The target is a chromo domain-containing protein from Gemmatimonadota.

Target sequence: MKDATLGGYIREHERPPAFEGRDGDSYTVEIITELSDEGTWCAYLFFLRWEGDEPIGHVESEYLVEAATEAAVRAEVGKLTLHEVRRVLDGLVSG

Starting nanobody, numbered sequentially along the chain: QVQLVESGGGLVQPGRSLRLSCAASGYTGSFPLMAWYRQAPGKQRELVASITIGGITYYADSVKGRFTISRDNGKNTVYLQMNSLKPEDTAVYYCNVNLGDYWGQGTQVTVSS

Co-folded model of the target and the binder:
Amino acid sequence: MKDATLGGYIREHERPPAFEGRDGDSYTVEIITELSDEGTWCAYLFFLRWEGDEPIGHVESEYLVEAATEAAVRAEVGKLTLHEVRRVLDGLVSG
Amino acid sequence: QVQLVESGGGLVQPGRSLRLSCAASGYTGSFPLMAWYRQAPGKQRELVASITIGGITYYADSVKGRFTISRDNGKNTVYLQMNSLKPEDTAVYYCNVNLGDYWGQGTQVTVSS
């Protein structure tokens, strides 16, 4: 397995990676950033669930990173390997 | 608070075009998925088109080839270009985020000769 990062994959392919979840459905992941009420930036992973080409649902991680700028939180979440991203997804869809 | 404001609806003749816009305000991040739904009188609200923050699109079969969804991520704005309009496209069109998390108030599109 190649330890490509989420940020590296997005830069190289100009699209989000896709995963098959434990539930058998297809997911794509996006890094989502938000400005908190406290004035800091937070980032999390948003997984969009697909049936064929139709979006049918979503699951999200908790905030993973907080920092002073949007670029910083995006870059830090982007350091996750695709393996680590898959583990986050599996944790959200198990049960 | 998040507010979705649609614009661009109206009365047009069949075969003409309209462009809908929806601007989100009161939110400082980006929405992962923005979409247009529509509801005709007596019908259930249906998904017309969606677009992810990364640009992946979906279209209902009834509008493929005639409608084009696009977004401006810097403005949290989604657009629907509606070409070759038909009477069966008559509906209230709603802007939506994340498959139902937030809804706009709707804009009426009426296609009539």

All structures and effects on binding described here come from computer modelling and have not been measured.

## Mutant T28V+S30G+P32M+L99R

With T28V+S30G+P32M in CDR1 and L99R in CDR3, the modelled interface deteriorates sharply, and the nanobody cannot be placed reliably. In the parent sequence, T28 hydrogen-bonds to the target's L35 backbone, P32 rests on target I32 and F46, and L99 covers target P55, I56 and G57. Valine cannot make that bond and arginine brings charge to a nonpolar patch, so either may contribute.

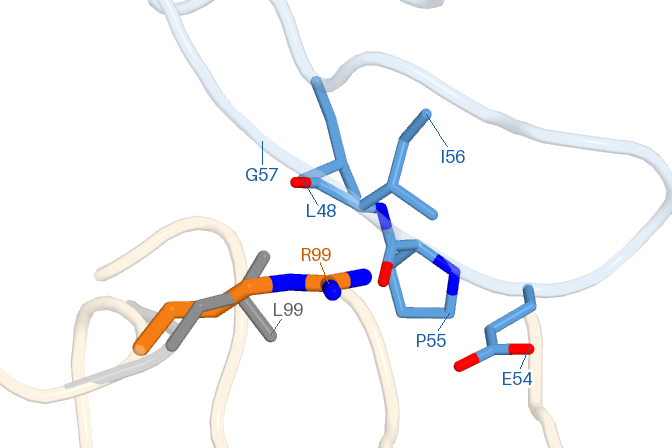
L99R near target P55, I56 and G57, with the mutant laid onto the parent's pose (old side chain gray, new orange, target residues blue). These views use one predicted model apiece and draw its polar contacts as dashes; a bond that most other predictions lack is treated as absent in the text.

## Mutant Y27H+I53N+Y58K+L99I

Y27H+I53N+Y58K+L99I ranks far worse and has no dependable pose. The changes span all three CDRs, including Y27, which hydrogen-bonds to target E34, and I53, which lies against target E30. Their effects cannot be separated.

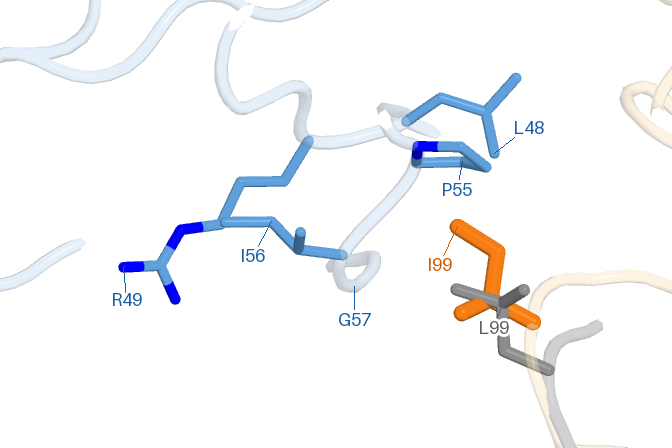
L99I beside target L48, P55, I56 and G57.

## Mutant S30T+T52I+I53W+Y58N

S30T+T52I+I53W+Y58N is predicted to be damaging. The binder's T30 gains hydrogen bonds to target T33, I52 reaches target P16 and E30 as well as W50, and W53 meets target R74. However, N58 touches only target D53, where tyrosine also covered E54 and P55. That loss may outweigh the gains.

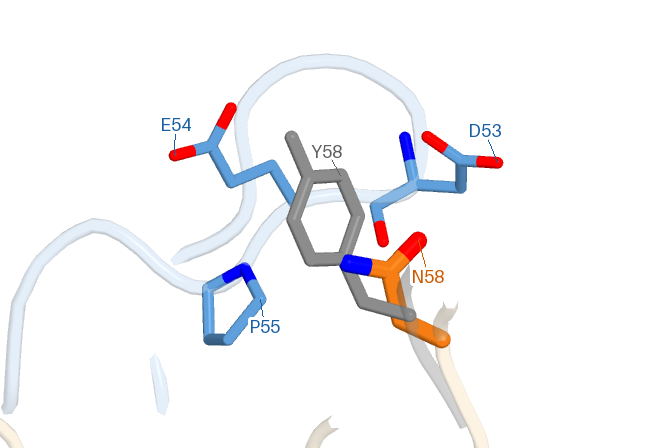
Y58N beside target D53, E54 and P55.

## Mutant Y58K+Y59F

The modelled interaction gets much weaker with Y58K+Y59F in CDR2, and the binder's placement becomes uncertain. Y59 has no consistent target contact, so suspicion falls on removing the Y58 ring from target D53, E54 and P55, although that change is not isolated.

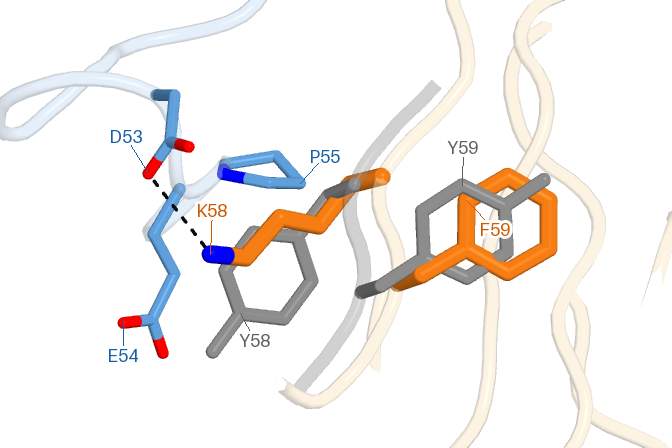
Y58K+Y59F near target D53, E54 and P55.

## Mutant Y58K+L99I

Y58K+L99I also ranks far worse, without a reliable pose. Both original binder residues touch target P55, so reshaping them together may loosen the hold on that strand.

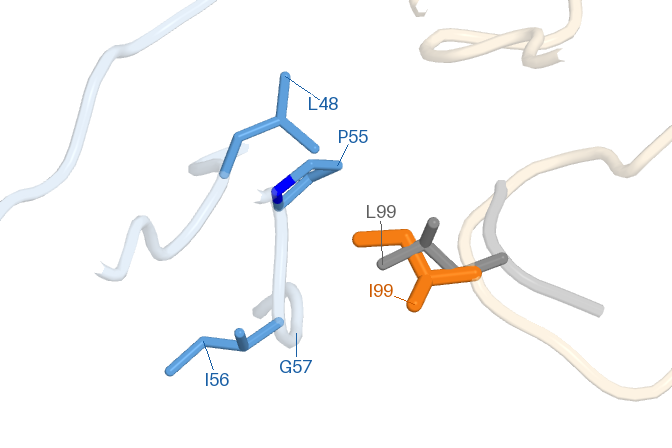
L99I with target L48, P55, I56 and G57.

## Mutant N98V+L99W

The CDR3 pair N98V+L99W is predicted to be severely damaging, and no trustworthy complex emerges. In the parent, N98 lies against target F46 and H58 and bonds to H58 through its backbone, while L99 covers target P55 to G57. A branched valine followed by a bulky tryptophan may fit poorly along this strand.

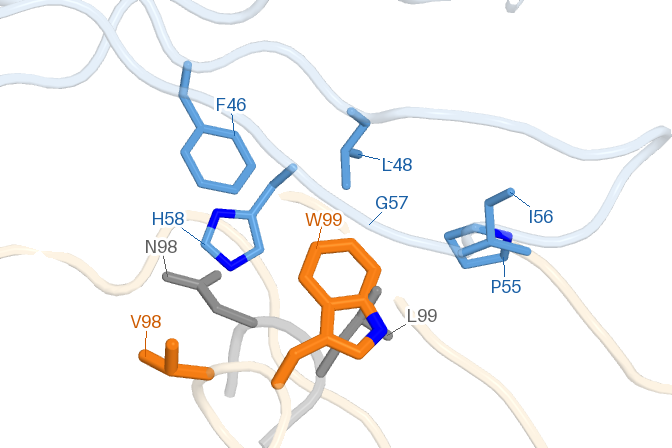
N98V+L99W near target F46, L48 and P55 to H58.

## Mutant P32V+I53V+I56L+Y58K

With P32V+I53V+I56L+Y58K the modelled interface improves, and this becomes the parent sequence. The binder's K58 forms a salt bridge with target D53 and lies against W50, suiting both the charged tip and the nonpolar stem of lysine. V32 keeps target I32 and F46 and adds E30, which V53 also touches. L56 stays on target P16 but trades W50 for T28.

Elsewhere, binder S30 and T52 gain hydrogen bonds to target E34 and E30 respectively, and framework L47 meets target E54, while binder Y27 and T28 lose their hydrogen bonds. Since Y58K also appears in mutants that rank far worse, its value probably depends on the accompanying mutations.

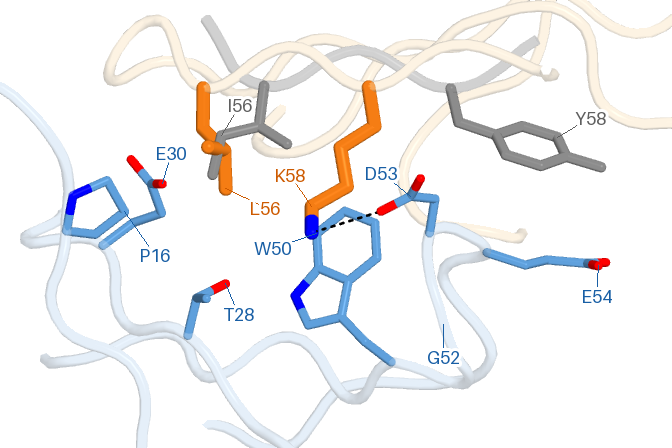
Y58K and I56L among target P16, T28, W50 and D53.

## Mutant V32P+V53K

V32P+V53K makes the modelled interaction much weaker and leaves the pose unresolved. Both parent valines touch target E30, and V32 also covers target I32 and F46. Proline is accommodated in the starting design but may not suit the new arrangement, and a lysine beside E30 does not rescue the pair despite its complementary charge.

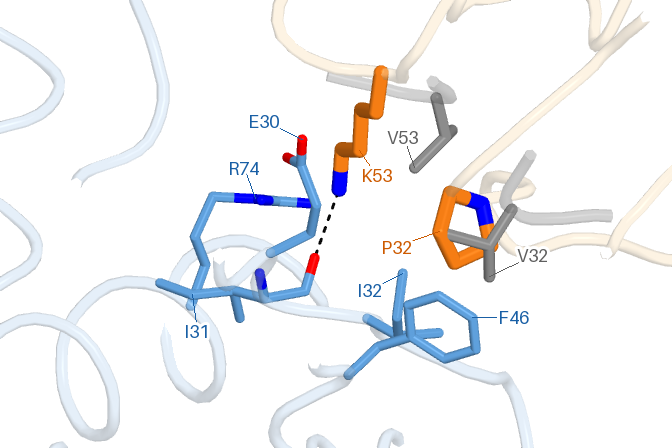
V32P+V53K near target E30, I32 and F46.

## Mutant K58F

K58F ranks far worse. The ring covers target D53, E54 and P55, as the original tyrosine did, but cannot form the salt bridge with D53. The hydrogen bonds from binder S30 and T52 also disappear, suggesting that lysine helps hold the wider arrangement in place.

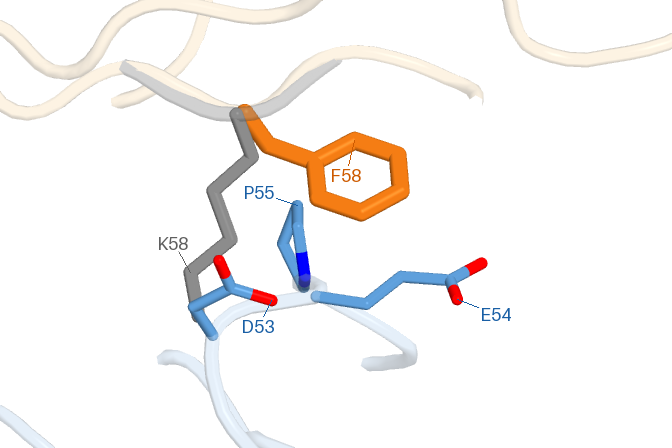
K58F beside target D53, E54 and P55, with the parent laid onto the mutant's pose.

## Mutant T52V+K58L

The modelled interface deteriorates greatly with T52V+K58L. Binder V52 still touches target E30, and L58 still touches target W50 and D53, but the hydrogen bond to E30 and the salt bridge are gone. Nonpolar contact seems a poor substitute at these acidic residues.

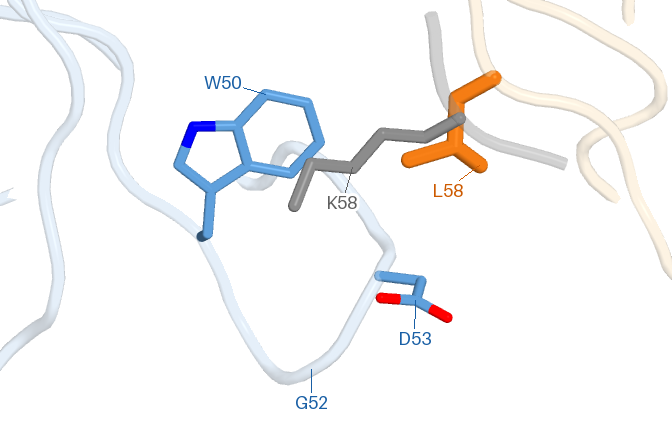
K58L beside target W50, G52 and D53.

## Mutant S50T

S50T in CDR2 is predicted to be advantageous and is carried forward. Serine only grazes target W50, whereas threonine sits against target P55. The added methyl group probably fills a small gap beside the proline ring while preserving the hydroxyl.

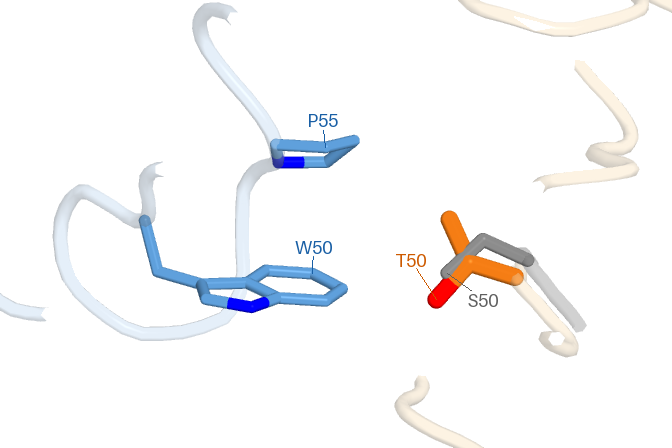
S50T near target W50 and P55.

## Mutant Y59E+L99F

Y59E+L99F ranks worse. Binder position 59 hardly reaches target D53 either way, though glutamate brings a like charge near it. F99 adds contact with target L48 and H58, but the binder loses the N98 backbone bond to H58, the S30 bond to E34 and the L47 contact with P55. The larger ring may displace its neighbors.

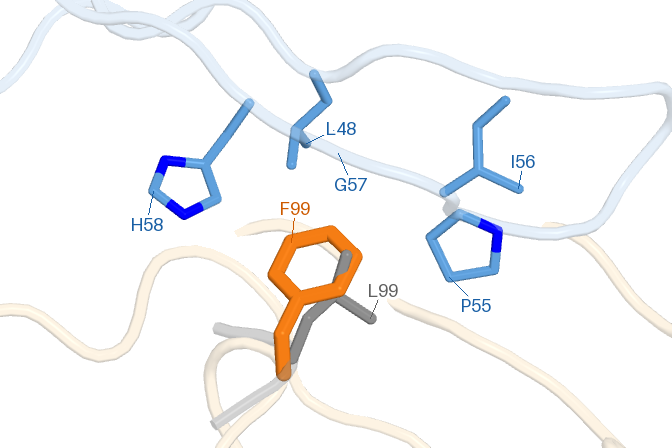
L99F beside target L48 and P55 to H58.

## Mutant N98R

With N98R the modelled interaction gets much weaker. Arginine finds no lasting target contact, the backbone hydrogen bond to target H58 is lost, and binder L99 leaves target I56. Because that bond belongs to the main chain, the long side chain probably disturbs how CDR3 lies.

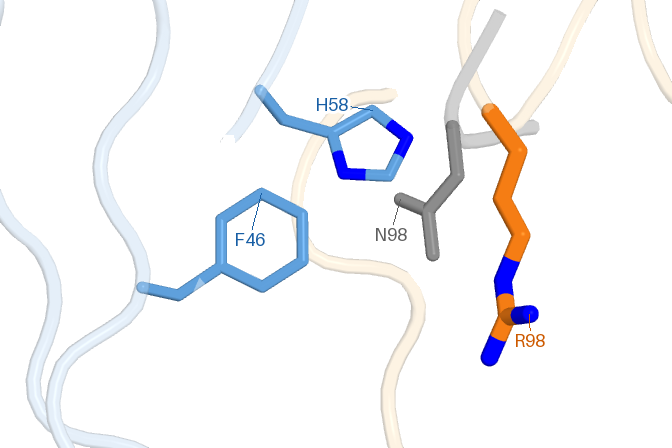
N98R near target F46 and H58.

## Mutant T52Y+L56W

T52Y+L56W is predicted to be highly damaging, with no credible placement. In the parent, T52 hydrogen-bonds to target E30 and touches L48, while L56 rests on target P16 and T28. Two large aromatics may crowd this side of CDR2.

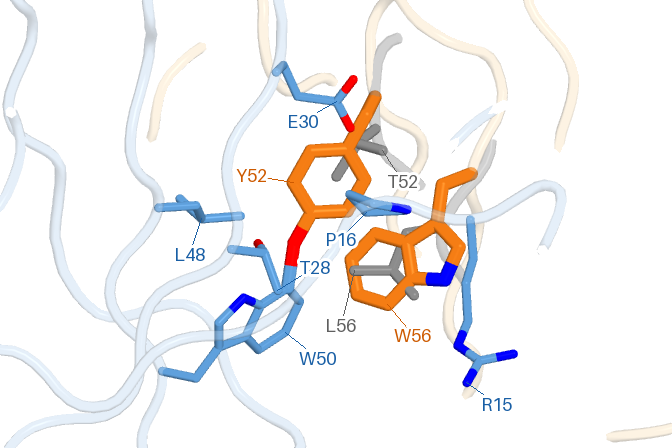
T52Y+L56W near target P16, T28, E30 and W50.

## Mutant T50L+L99M

The modelled interface deteriorates with T50L+L99M. Binder M99 retains target P55, I56 and G57, and L50 touches target W50 as well as P55. Meanwhile, binder L47 leaves target P55, T52 leaves target L48, and framework K64 loses a salt bridge with target D53. Leucine may be too large at 50, though the flexible methionine could also be responsible.

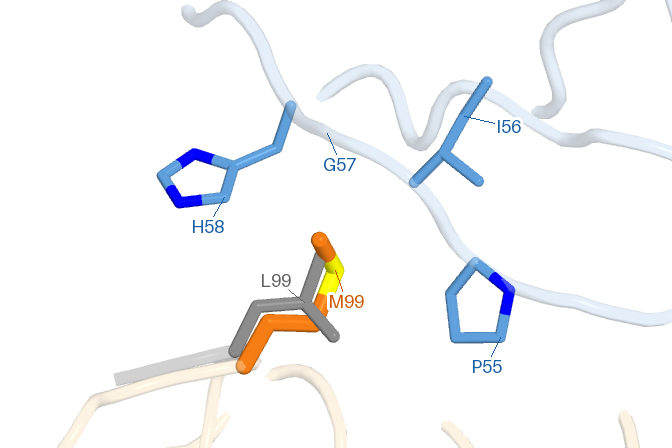
L99M beside target P55, I56, G57 and H58.

## Mutant K58L+L99S

K58L+L99S ranks far worse and yields no convincing pose. Leucine removes the charge that pairs with target D53, and serine offers little nonpolar surface to target P55, I56 and G57. Both losses plausibly matter.

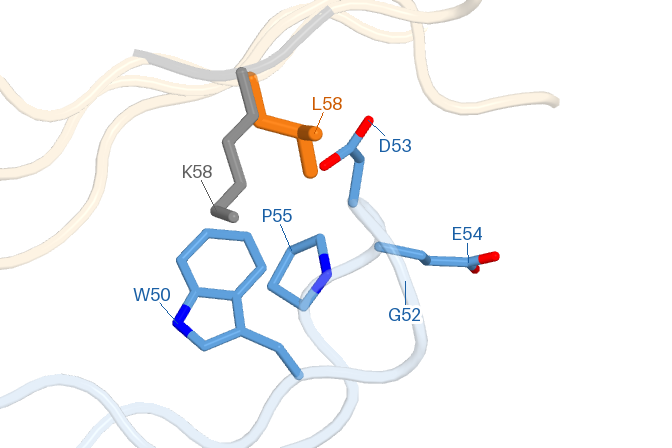
K58L near target W50 and D53, with the mutant laid onto the parent's pose.

## Mutant F31I+L99I

With F31I+L99I the modelled interaction gets stronger, giving a new parent sequence. Position 31 in CDR1 has no stable target contact before or after, and I99 covers the same target P55, I56 and G57 as leucine. Binder T50 gains target W50, while K64 loses its salt bridge. These contacts do not clearly explain the gain, and neither mutation can be credited alone.

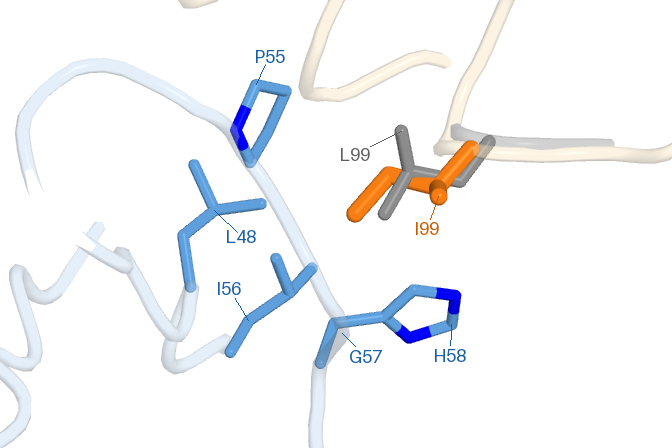
L99I alongside target L48 and P55 to H58.

## Mutant L56R

L56R is predicted to be very damaging and is not kept. Leucine rests on target P16 and T28, whereas arginine makes no persistent contact, and binder G54 loses its backbone hydrogen bond to target E30. The site appears to prefer a compact nonpolar side chain.

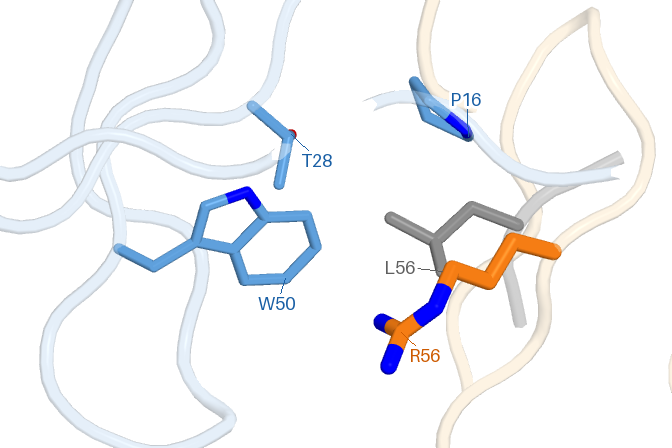
L56R near target P16, T28 and W50.

## Final design

The best design carries F31I+P32V+S50T+I53V+I56L+Y58K+L99I. It ranks far better than the start, and its interface is predicted with confidence.

Final sequence: QVQLVESGGGLVQPGRSLRLSCAASGYTGSIVLMAWYRQAPGKQRELVATITVGGLTKYADSVKGRFTISRDNGKNTVYLQMNSLKPEDTAVYYCNVNIGDYWGQGTQVTVSS

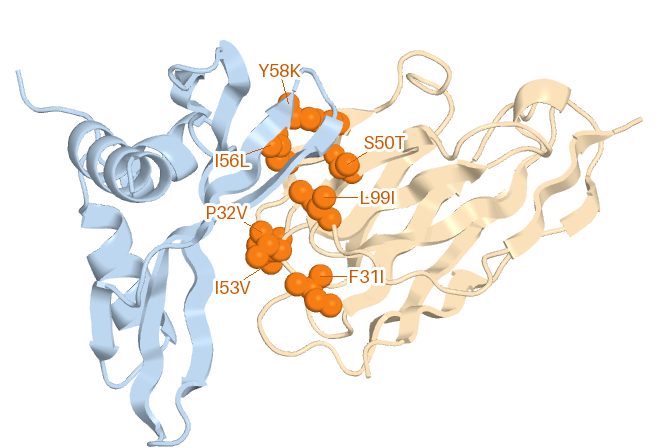
The whole final complex, with the target pale blue, the binder pale orange and side chains that differ from the start as orange spheres.

## What the target wants

The predictions favor polar partners for the target's acidic residues. Binder K58 pairs with target D53, T52 and the G54 backbone hydrogen-bond to target E30, and S30 bonds to target E34.

Around these, they favor small or medium side chains with nonpolar surface: V32 on target I32 and F46, V53 against target E30, L33 on target L48 and P55, L47 and T50 around target P55, and L56 on target P16 and T28. In CDR3, N98 keeps its backbone bond to target H58, and isoleucine or leucine at 99 covers target P55 to G57.

The clearest things to avoid are arginine at binder 56 or 98 and replacing K58 with a nonpolar residue in the final arrangement. Large aromatics at 52, 53, 56 or 99 also rank worse, though they are only tested in combinations. Context matters, since Y58K and L99I rank far worse as a pair on the starting sequence, yet both belong to the best predicted design.